Antibody changes at the surface of a Pseudomonas DUF1161 domain-containing protein

This site asks an antibody to cover greasy helix side chains bordered by charges while also satisfying the exposed backbone of a strand and loop. All structures and binding effects here are computed, not measured.

Target: MIVAGNALAAPKACEDLKAEIEAKIQAQGVTSYTLEIISAEEAKSQDPAMIVGSCNFGRMKIIYQKNDR

Starting antibody: VH: EVQLVESGGGLVQPGGSLRLSCAASGFLLILLTMHWVRQAPGKGLEWVASILPFRNYISYADSVKGRFTISADTSKNTAYLQMNSLRAEDTAVYYCARGGGYDYDGIVDNTLYYWGQGTLVTVSS VL: DIQMTQSPSSLSASVGDRVTITCRASQSIYDDLAWYQQKPGKAPKLLIYSADYLQSGVPSRFSGSRSGTDFTLTISSLQPEDFATYYCQQALITPATFGQGTKVEIK

This is the structural model for those sequences.
């Protein structure tokens, strides 16, 4: 059930890619980070350095940011 | 902040070998493509090779296939270009550049968002 | 391989001029085209990605457009710091080929 707001499920391809990217990040020993699927339009306002993947025919981007804590 | 620092250039005789390094910071090399692009003195840009460690995708320009090998050590966040059987026409400034990440539905984004300052390779008798 | 034909090879212009550089792909590359600026002795710098998106920090006088396989970089009002060599590059597939470059010189 979609609970209020913008909590729509991302396409399966995007969730699969995100999971694979997360496995690679964790294998590198990085433990504090965010990894998010956002629309390509929202990604325009992000630092291009944070974009680490794309999916849904380019309509969605995967954004990585390492956290200090 | 993304930084790319090339090293390993120098003067080498034809038939010789040289290994270039590209030390990356500000991103995880495992996730993103790394490219080598060269520029001969007074000439334009020529794409040489790329690697996406995430999928182990590797590509070469025809002019270097069989002579050059691109690789990455993701634990050191460093990419390499091993250049063998060097020729005078390989004389150039060699740049490393960071491309995009994996695209699930198509070809990896090969736009070169960030560049190093380059390292000069001179192949001369 | 995809060939990128860039024109002109050089041009002379005055500060304040509108400058247009074109690049044609030998086959469809959709919007996967980038523009780079390079000053003497320096590394190239990304200006435009995906045909018409400005990289962060690039002045708004730079713009890109696409019509089919024809791509255009426009500088709406040329500034002294814009005298440089410009390259297009298709980003769709490897080899990620560049155009031959356009040198923009002071008139």
């Amino acid at each position: 059930m979609i609970v209020a707001g913008n909590a729509l499920a991302a396409p399966k391809a995007c969730e699969d890619l995100k999971a694979e990217i997360e496995a690679k990040i964790q294998a590198q020993g990085v433990t504090s980070y965010t990894l998010e699927i956002i629309s390509a339009e929202e990604a325009k306002s992000q630092d291009p350095a944070m974009i680490v993947g794309s999916c849904n025919f380019g309509r969605m981007k995967i954004i990585y940011q390492k956290n200090d804590r | 902040e993304v930084q790319l620092v090339e090293s390993g250039g120098g003067l080498v005789q034809p038939g010789g070998s040289l290994r270039l390094s590209c030390a990356a910071s500000g991103f995880l090399l495992i996730l993103l493509t790394m490219h080598w692009v060269r520029q001969a003195p007074g000439k334009g840009l020529e794409w040489v090779a790329s690697i996406l460690p995430f999928r182990n995708y590797i590509s070469y320009a025809d002019s270097v296939k069989g002579r050059f090998t691109i690789s990455a050590d993701t634990s050191k966040n460093t990419a390499y270009l091993q250049m063998n059987s060097l020729r005078a026409e390989d004389t150039a400034v060699y740049y490393c550049a960071r491309g995009g990440g994996y695209d699930y539905d198509g070809i990896v984004d090969n736009t070169l968002y960030y560049w190093g300052q380059g390292t000069l390779v001179t192949v001369s008798s | 391989d995809i060939q990128m034909t860039q024109s002109p090879s050089s041009l002379s212009a005055s500060v304040g001029d509108r400058v247009t550089i074109t690049c044609r792909a030998s086959q469809s590359i959709y919007d996967d085209l980038a523009w780079y600026q390079q000053k003497p002795g320096k590394a190239p710098k990304l200006l435009i990605y995906s045909a018409d998106y400005l990289q962060s920090g690039v002045p708004s006088r730079f713009s890109g457009s696409r019509s089919g396989t024809d791509f255009t970089l426009t500088i709406s009002s040329l500034q002294p710091e814009d005298f440089a060599t410009y390259y297009c590059q298709q980003a769709l597939i490897t080899p990620a080929t560049f155009g031959q470059g356009t040198k923009v010189e002071i008139k």

Numbering is sequential along each chain. VH and VL mark antibody residues, and each variant is compared with the template, the best design so far.

VH Leu31→Phe/Asp105→Glu alters a leucine touching target Ile21, Ile25 and Val52, and an aspartate bonded to the target's Asn56 and Phe57 backbone. At a quick pass, the pair seems to hurt predicted binding badly. Glu105 keeps those bonds and Phe31 adds target Lys24, but VH Leu28 and Ile30 lose contacts, suggesting that the ring crowds its neighbors.

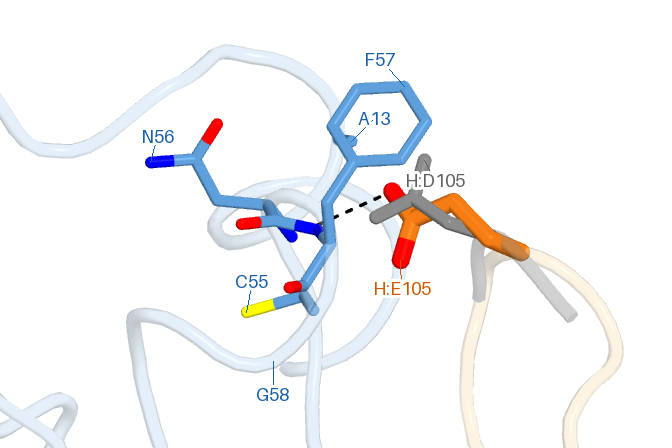
VH Asp105→Glu near target Asn56 and Phe57, with the old side chain gray, the new one orange and target residues blue. The close-ups each come from a single predicted structure, whose polar contacts are dashed; only those that persist from model to model count as bonds in the text.

VH Gly101→Arg/Asp103→Tyr replaces a glycine grazing target Val52 and an aspartate hydrogen-bonded to target Ser54. Our model estimates that this greatly diminishes binding. No reliable pose emerges, perhaps because the two bulky side chains cannot fit against the strand.

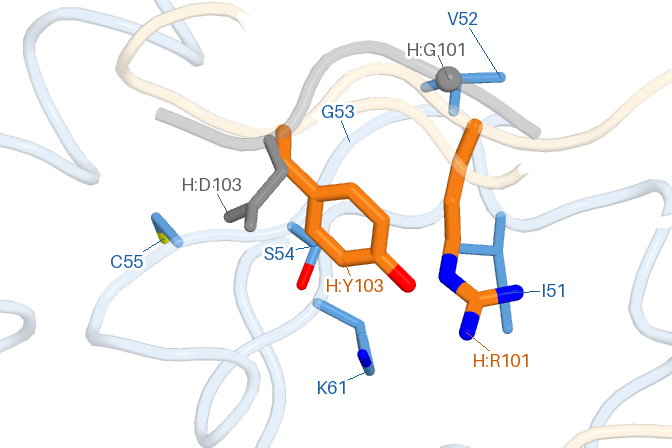
VH Gly101→Arg/Asp103→Tyr beside target Val52 and Ser54.

VH Gly101→Ala/Asp103→Arg revisits the same Val52 and Ser54 contacts. The predicted binding verdict is unfavorable. Ala101 rests on target Val52, but Arg103 touches Ser54 without bonding, and VH Tyr104 loses its backbone bond and helix contacts. The loop probably sits less well.

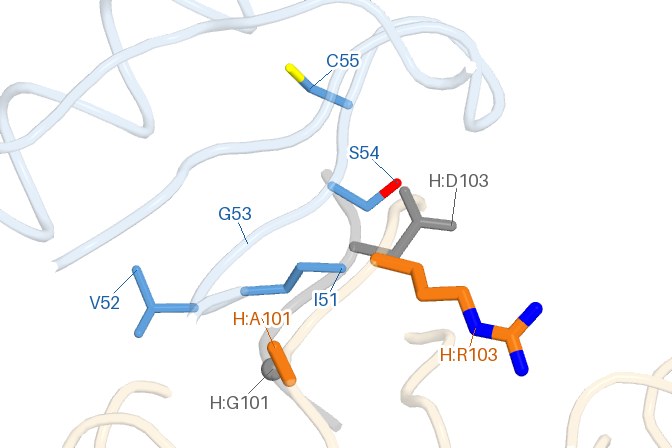
VH Gly101→Ala/Asp103→Arg beside target Val52 and Ser54.

VH Ile30→Val/Gly101→Pro trims a residue lying against target Lys24 and Gln28 and replaces the glycine near Val52. It would seem that this leaves predicted affinity higher, and it becomes the template. Val30 keeps both contacts, while Pro101 covers target Ile51, Val52 and Gly53. Proline plausibly fills space and stiffens the loop, though its contribution is not isolated.

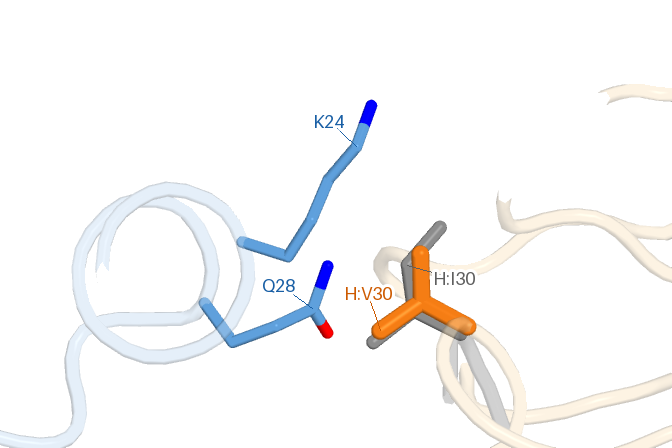
VH Ile30→Val beside target Lys24 and Gln28.

VH Asp103→Tyr/Tyr104→Phe changes the Ser54 partner and a tyrosine that touches target Ala13, Leu17 and Cys55 and pairs its backbone with Ser54. This seems to hurt modelled binding severely. Phe104 loses Leu17, Tyr103 makes no hydrogen bond, and VH Asp105 releases the target loop. Bulk at 103 may displace this stretch.

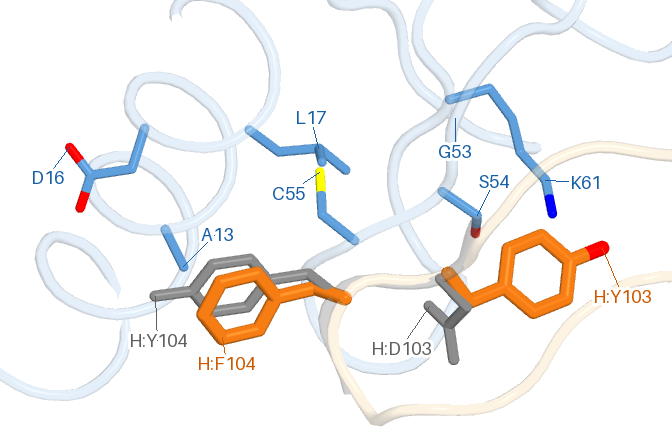
VH Asp103→Tyr/Tyr104→Phe near target Ala13, Leu17, Ser54 and Cys55.

VH Pro101→Gly/Tyr104→Glu removes the proline covering target Ile51 through Gly53 and the ring against Leu17. The model estimates much diminished binding. Gly101 only brushes Val52, and Glu104 bonds to the target's Asn56 backbone instead of pairing with Ser54. Lost packing and an acid near target Asp16 could both contribute.

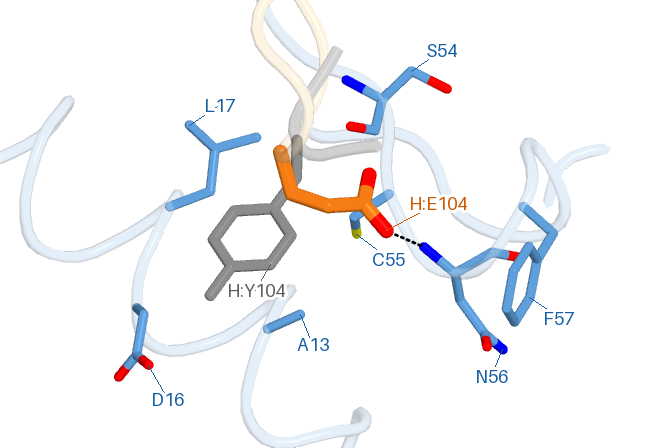
VH Tyr104→Glu near target Asp16, Leu17, Ser54 and Asn56.

VH Tyr104→Phe/VL Tyr53→Leu removes the hydroxyl from the ring by target Leu17 and replaces a tyrosine hydrogen-bonded to target Lys44. The computed verdict is neutral, so the template stays. Phe104 keeps all of the tyrosine's contacts, while Leu53 hardly reaches Lys44. Neither hydroxyl appears essential.

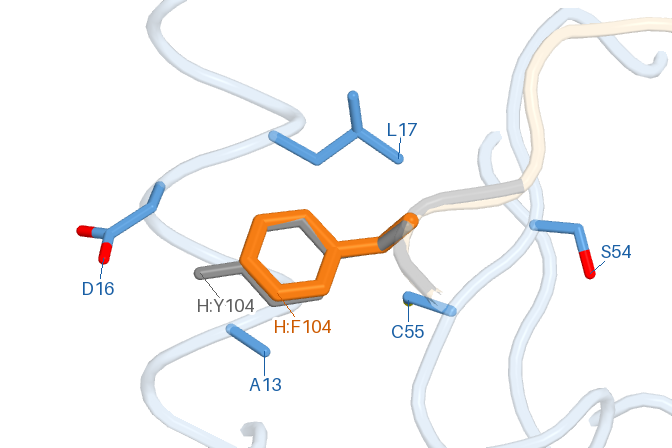
VH Tyr104→Phe near target Ala13, Leu17 and Cys55.

VH Asn56→Asp/Asn110→Gln changes two residues without lasting target contact. Predicted affinity comes out higher, and both carry forward. Neither new residue engages the target; VH Arg98 gains packing on target Ala49, while VH Asp103 loses its Ser54 bond. The contacts do not explain the gain.

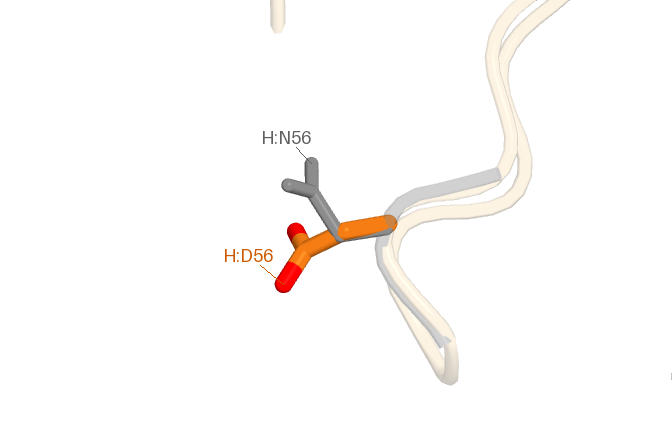
VH Asn56→Asp, with no target residue close enough to draw.

VH Arg55→Tyr/Asp103→Thr replaces the salt bridge partner of target Glu20 and the aspartate resting on Ser54. This seems to hurt predicted binding greatly. Tyr55 hydrogen-bonds to Glu20 and Thr103 still touches Ser54, but the pose shifts and VH Phe54 and Tyr104 lose contacts. The charge pair may help position the antibody.

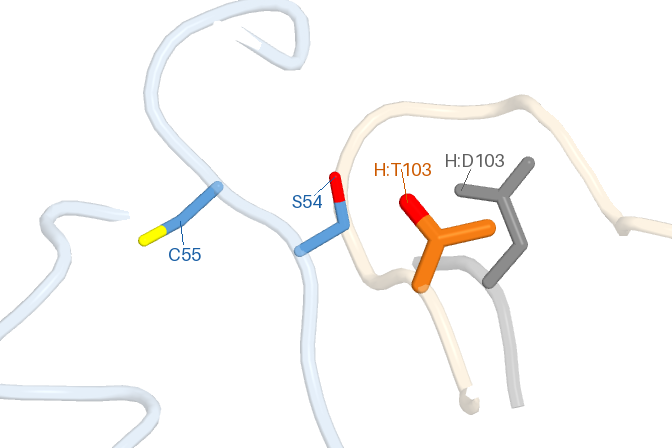
VH Asp103→Thr beside target Ser54 and Cys55.

VH Leu28→Ile/Asp103→Ile alters a leucine against target Ile25, Val30 and Tyr64, along with the Ser54 contact. Our model estimates sharply diminished binding and cannot place the antibody with confidence. Branching near the backbone might suit either site poorly, but no contacts are available to say which.

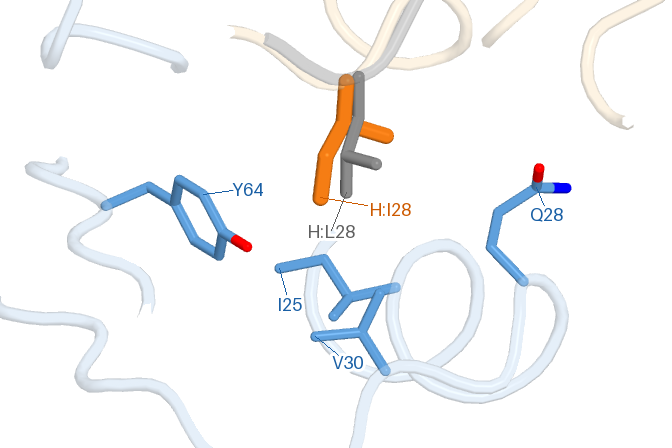
VH Leu28→Ile near target Ile25, Val30 and Tyr64.

VH Tyr104→Phe/Tyr114→Lys changes the ring by target Leu17 and a tyrosine that lies on target Ala49 and bonds to its backbone. The modelled verdict is unfavorable. Phe104 loses Leu17, and Lys114 holds no stable contact. Since Phe104 is tolerated in another variant, losing Tyr114 is the likelier cause.

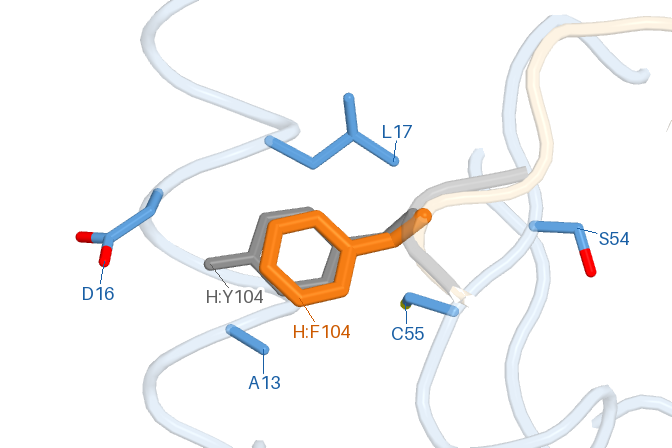
VH Tyr104→Phe near target Ala13, Leu17 and Cys55.

VH Pro101→Val/Tyr104→His replaces the proline on the target strand and the tyrosine touching Ala13, Leu17 and Cys55. It would seem that predicted affinity ends up far lower. Val101 keeps the same partners and His104 loses only Leu17, so contacts explain little. Lost loop rigidity or histidine's polarity may matter.

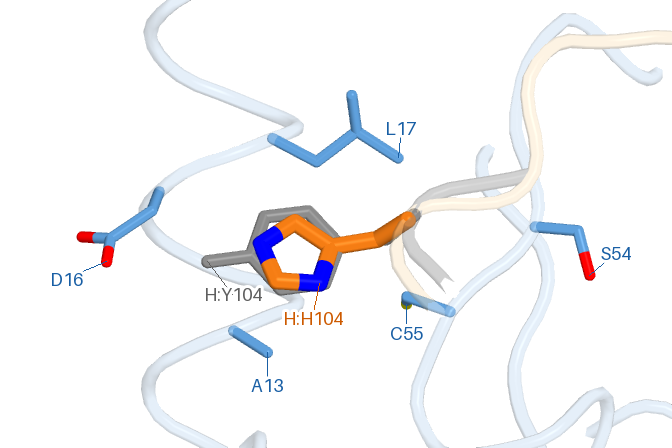
VH Tyr104→His near target Ala13, Leu17 and Cys55.

VH Thr33→Pro/VL Gln55→Phe changes a threonine with no persistent contact and a glutamine skimming target Pro48. This seems to help computed binding and becomes the template. VL Phe55 and Ser56 now meet Pro48, VH Leu32 touches target Val52, and VH Asp103 regains its Ser54 bond, although VL Tyr53 loses its Lys44 bond. An aromatic face suits proline, while Pro33, still off the target, may shape its own loop.

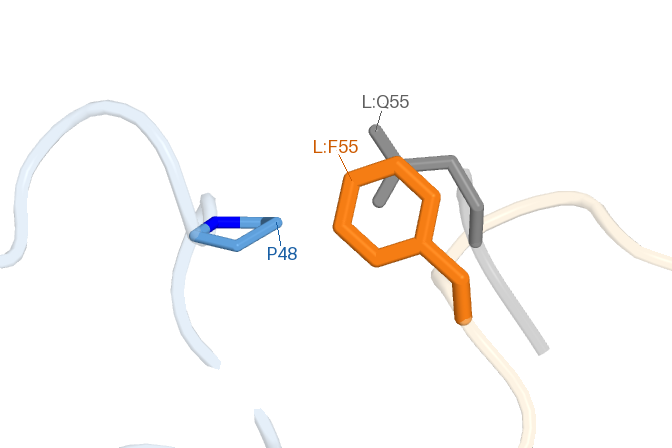
VL Gln55→Phe beside target Pro48.

VH Pro101→Leu/Asp103→Asn alters the proline over target Ile51 through Gly53 and the aspartate bonded to Ser54. The model estimates greatly diminished binding. Leu101 trades Gly53 for Ser54, Asn103 scarcely meets Ser54, and VH Asp105 loses part of its hold on the target loop. The loop's shape is probably disturbed.

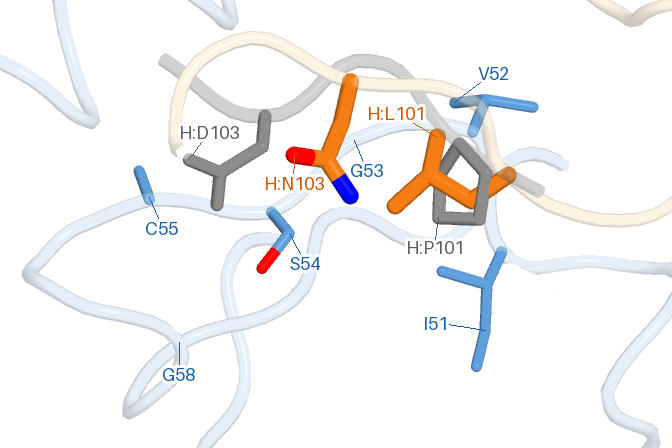
VH Pro101→Leu/Asp103→Asn along target Ile51 through Ser54.

VH Tyr104→Val/VL Tyr53→Ser shrinks a ring touching target Ala13, Asp16, Leu17 and Cys55, and another now only grazing target Lys44. The predicted verdict is neutral, and neither is kept. Ser53 loses contact, while Val104 retains just Cys55 and the Ser54 backbone bond. That pairing apparently matters more than reaching the helix.

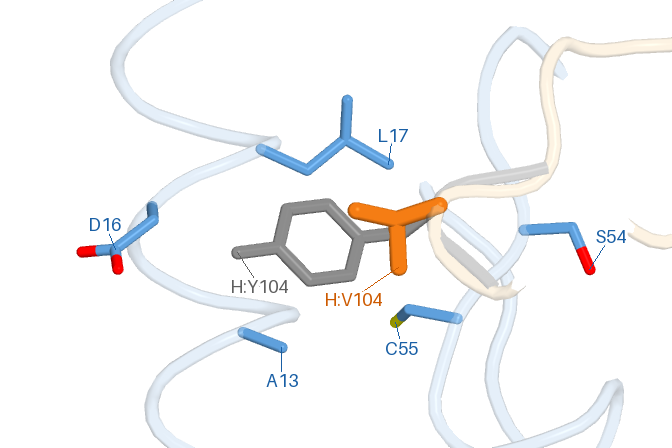
VH Tyr104→Val near target Leu17, Ser54 and Cys55.

VH Leu31→Val/Phe54→Arg shortens the leucine on target Ile21, Ile25 and Val52 and replaces a ring spanning target Leu17, Glu20, Ile21 and Lys24. Modelled affinity is left much lower. Arg54 forms a salt bridge with Glu20 but gives up Leu17 and Lys24, and Val31 loses Ile25. The new charge pair seemingly cannot repay the lost hydrophobic cover.

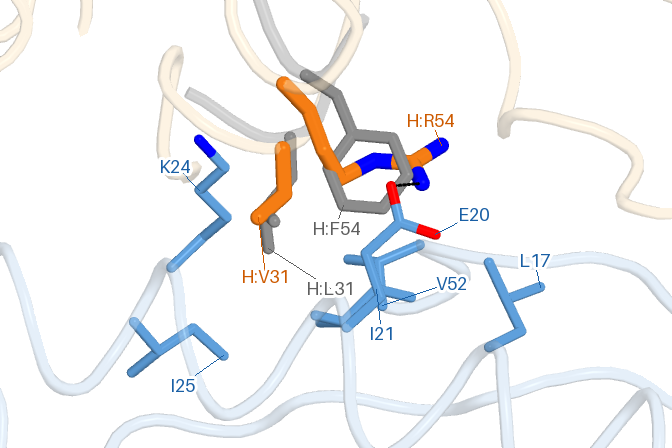
VH Leu31→Val/Phe54→Arg near target Leu17, Glu20, Ile21 and Ile25.

VH Tyr57→Glu/Asp109→Ser changes two residues lacking sustained target contact. The pair seems binding-neutral in the prediction, and the template stays. Both remain off the target, which probably explains the tolerance; VH Asp105 gains packing on target Asn56 and VH Asp103 loses its Ser54 bond.

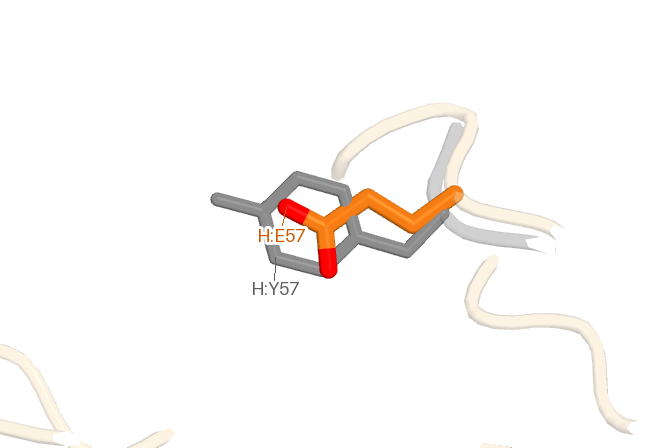
VH Tyr57→Glu, with no target residue near enough to show.

The best design carries VH Ile30→Val/Thr33→Pro/Asn56→Asp/Gly101→Pro/Asn110→Gln and VL Gln55→Phe. It is predicted to bind far better than the start, with a confidently modelled interface.

Final antibody: VH: EVQLVESGGGLVQPGGSLRLSCAASGFLLVLLPMHWVRQAPGKGLEWVASILPFRDYISYADSVKGRFTISADTSKNTAYLQMNSLRAEDTAVYYCARGGPYDYDGIVDQTLYYWGQGTLVTVSS VL: DIQMTQSPSSLSASVGDRVTITCRASQSIYDDLAWYQQKPGKAPKLLIYSADYLFSGVPSRFSGSRSGTDFTLTISSLQPEDFATYYCQQALITPATFGQGTKVEIK

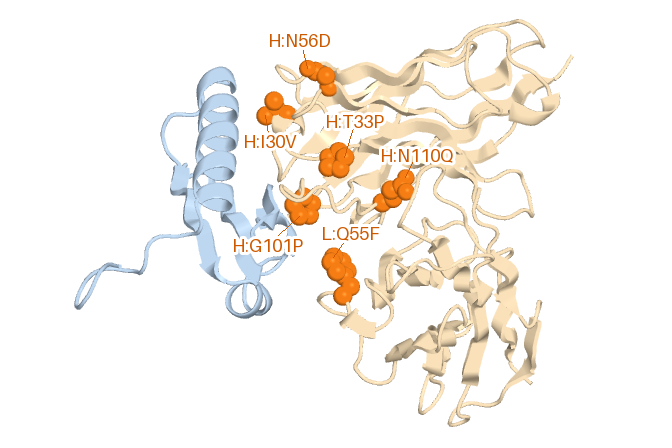
The final complex, with the target pale blue, the antibody pale orange and side chains differing from the start as orange spheres.

The predictions favor well-fitted hydrophobic cover on the target helix: VH Leu28 and Leu31 around Ile25, Val30 against Lys24 and Gln28, and Phe54 across Leu17 and Ile21, with VH Arg55 pairing with Glu20. Along the target strand and loop, they favor VH Pro101 over Val52, backbone bonds from VH Tyr102 and Tyr104 to Ser54, and VH Asp103 and Asp105 beside them. Aromatics at VH 114 and VL 55 suit target Ala49 and Pro48.

VH 104 tolerates phenylalanine or valine, and VL 53 and VH 57 and 109 appear permissive. The predictions argue against resizing VH Leu31, replacing VH Pro101 or Tyr114, putting glutamate or histidine at VH 104, or exchanging hydrophobic cover for charge. Every variant replacing VH Asp103 fares worse, although its Ser54 hydrogen bond appears dispensable. Because all changes come in pairs, these single-position preferences remain inferences.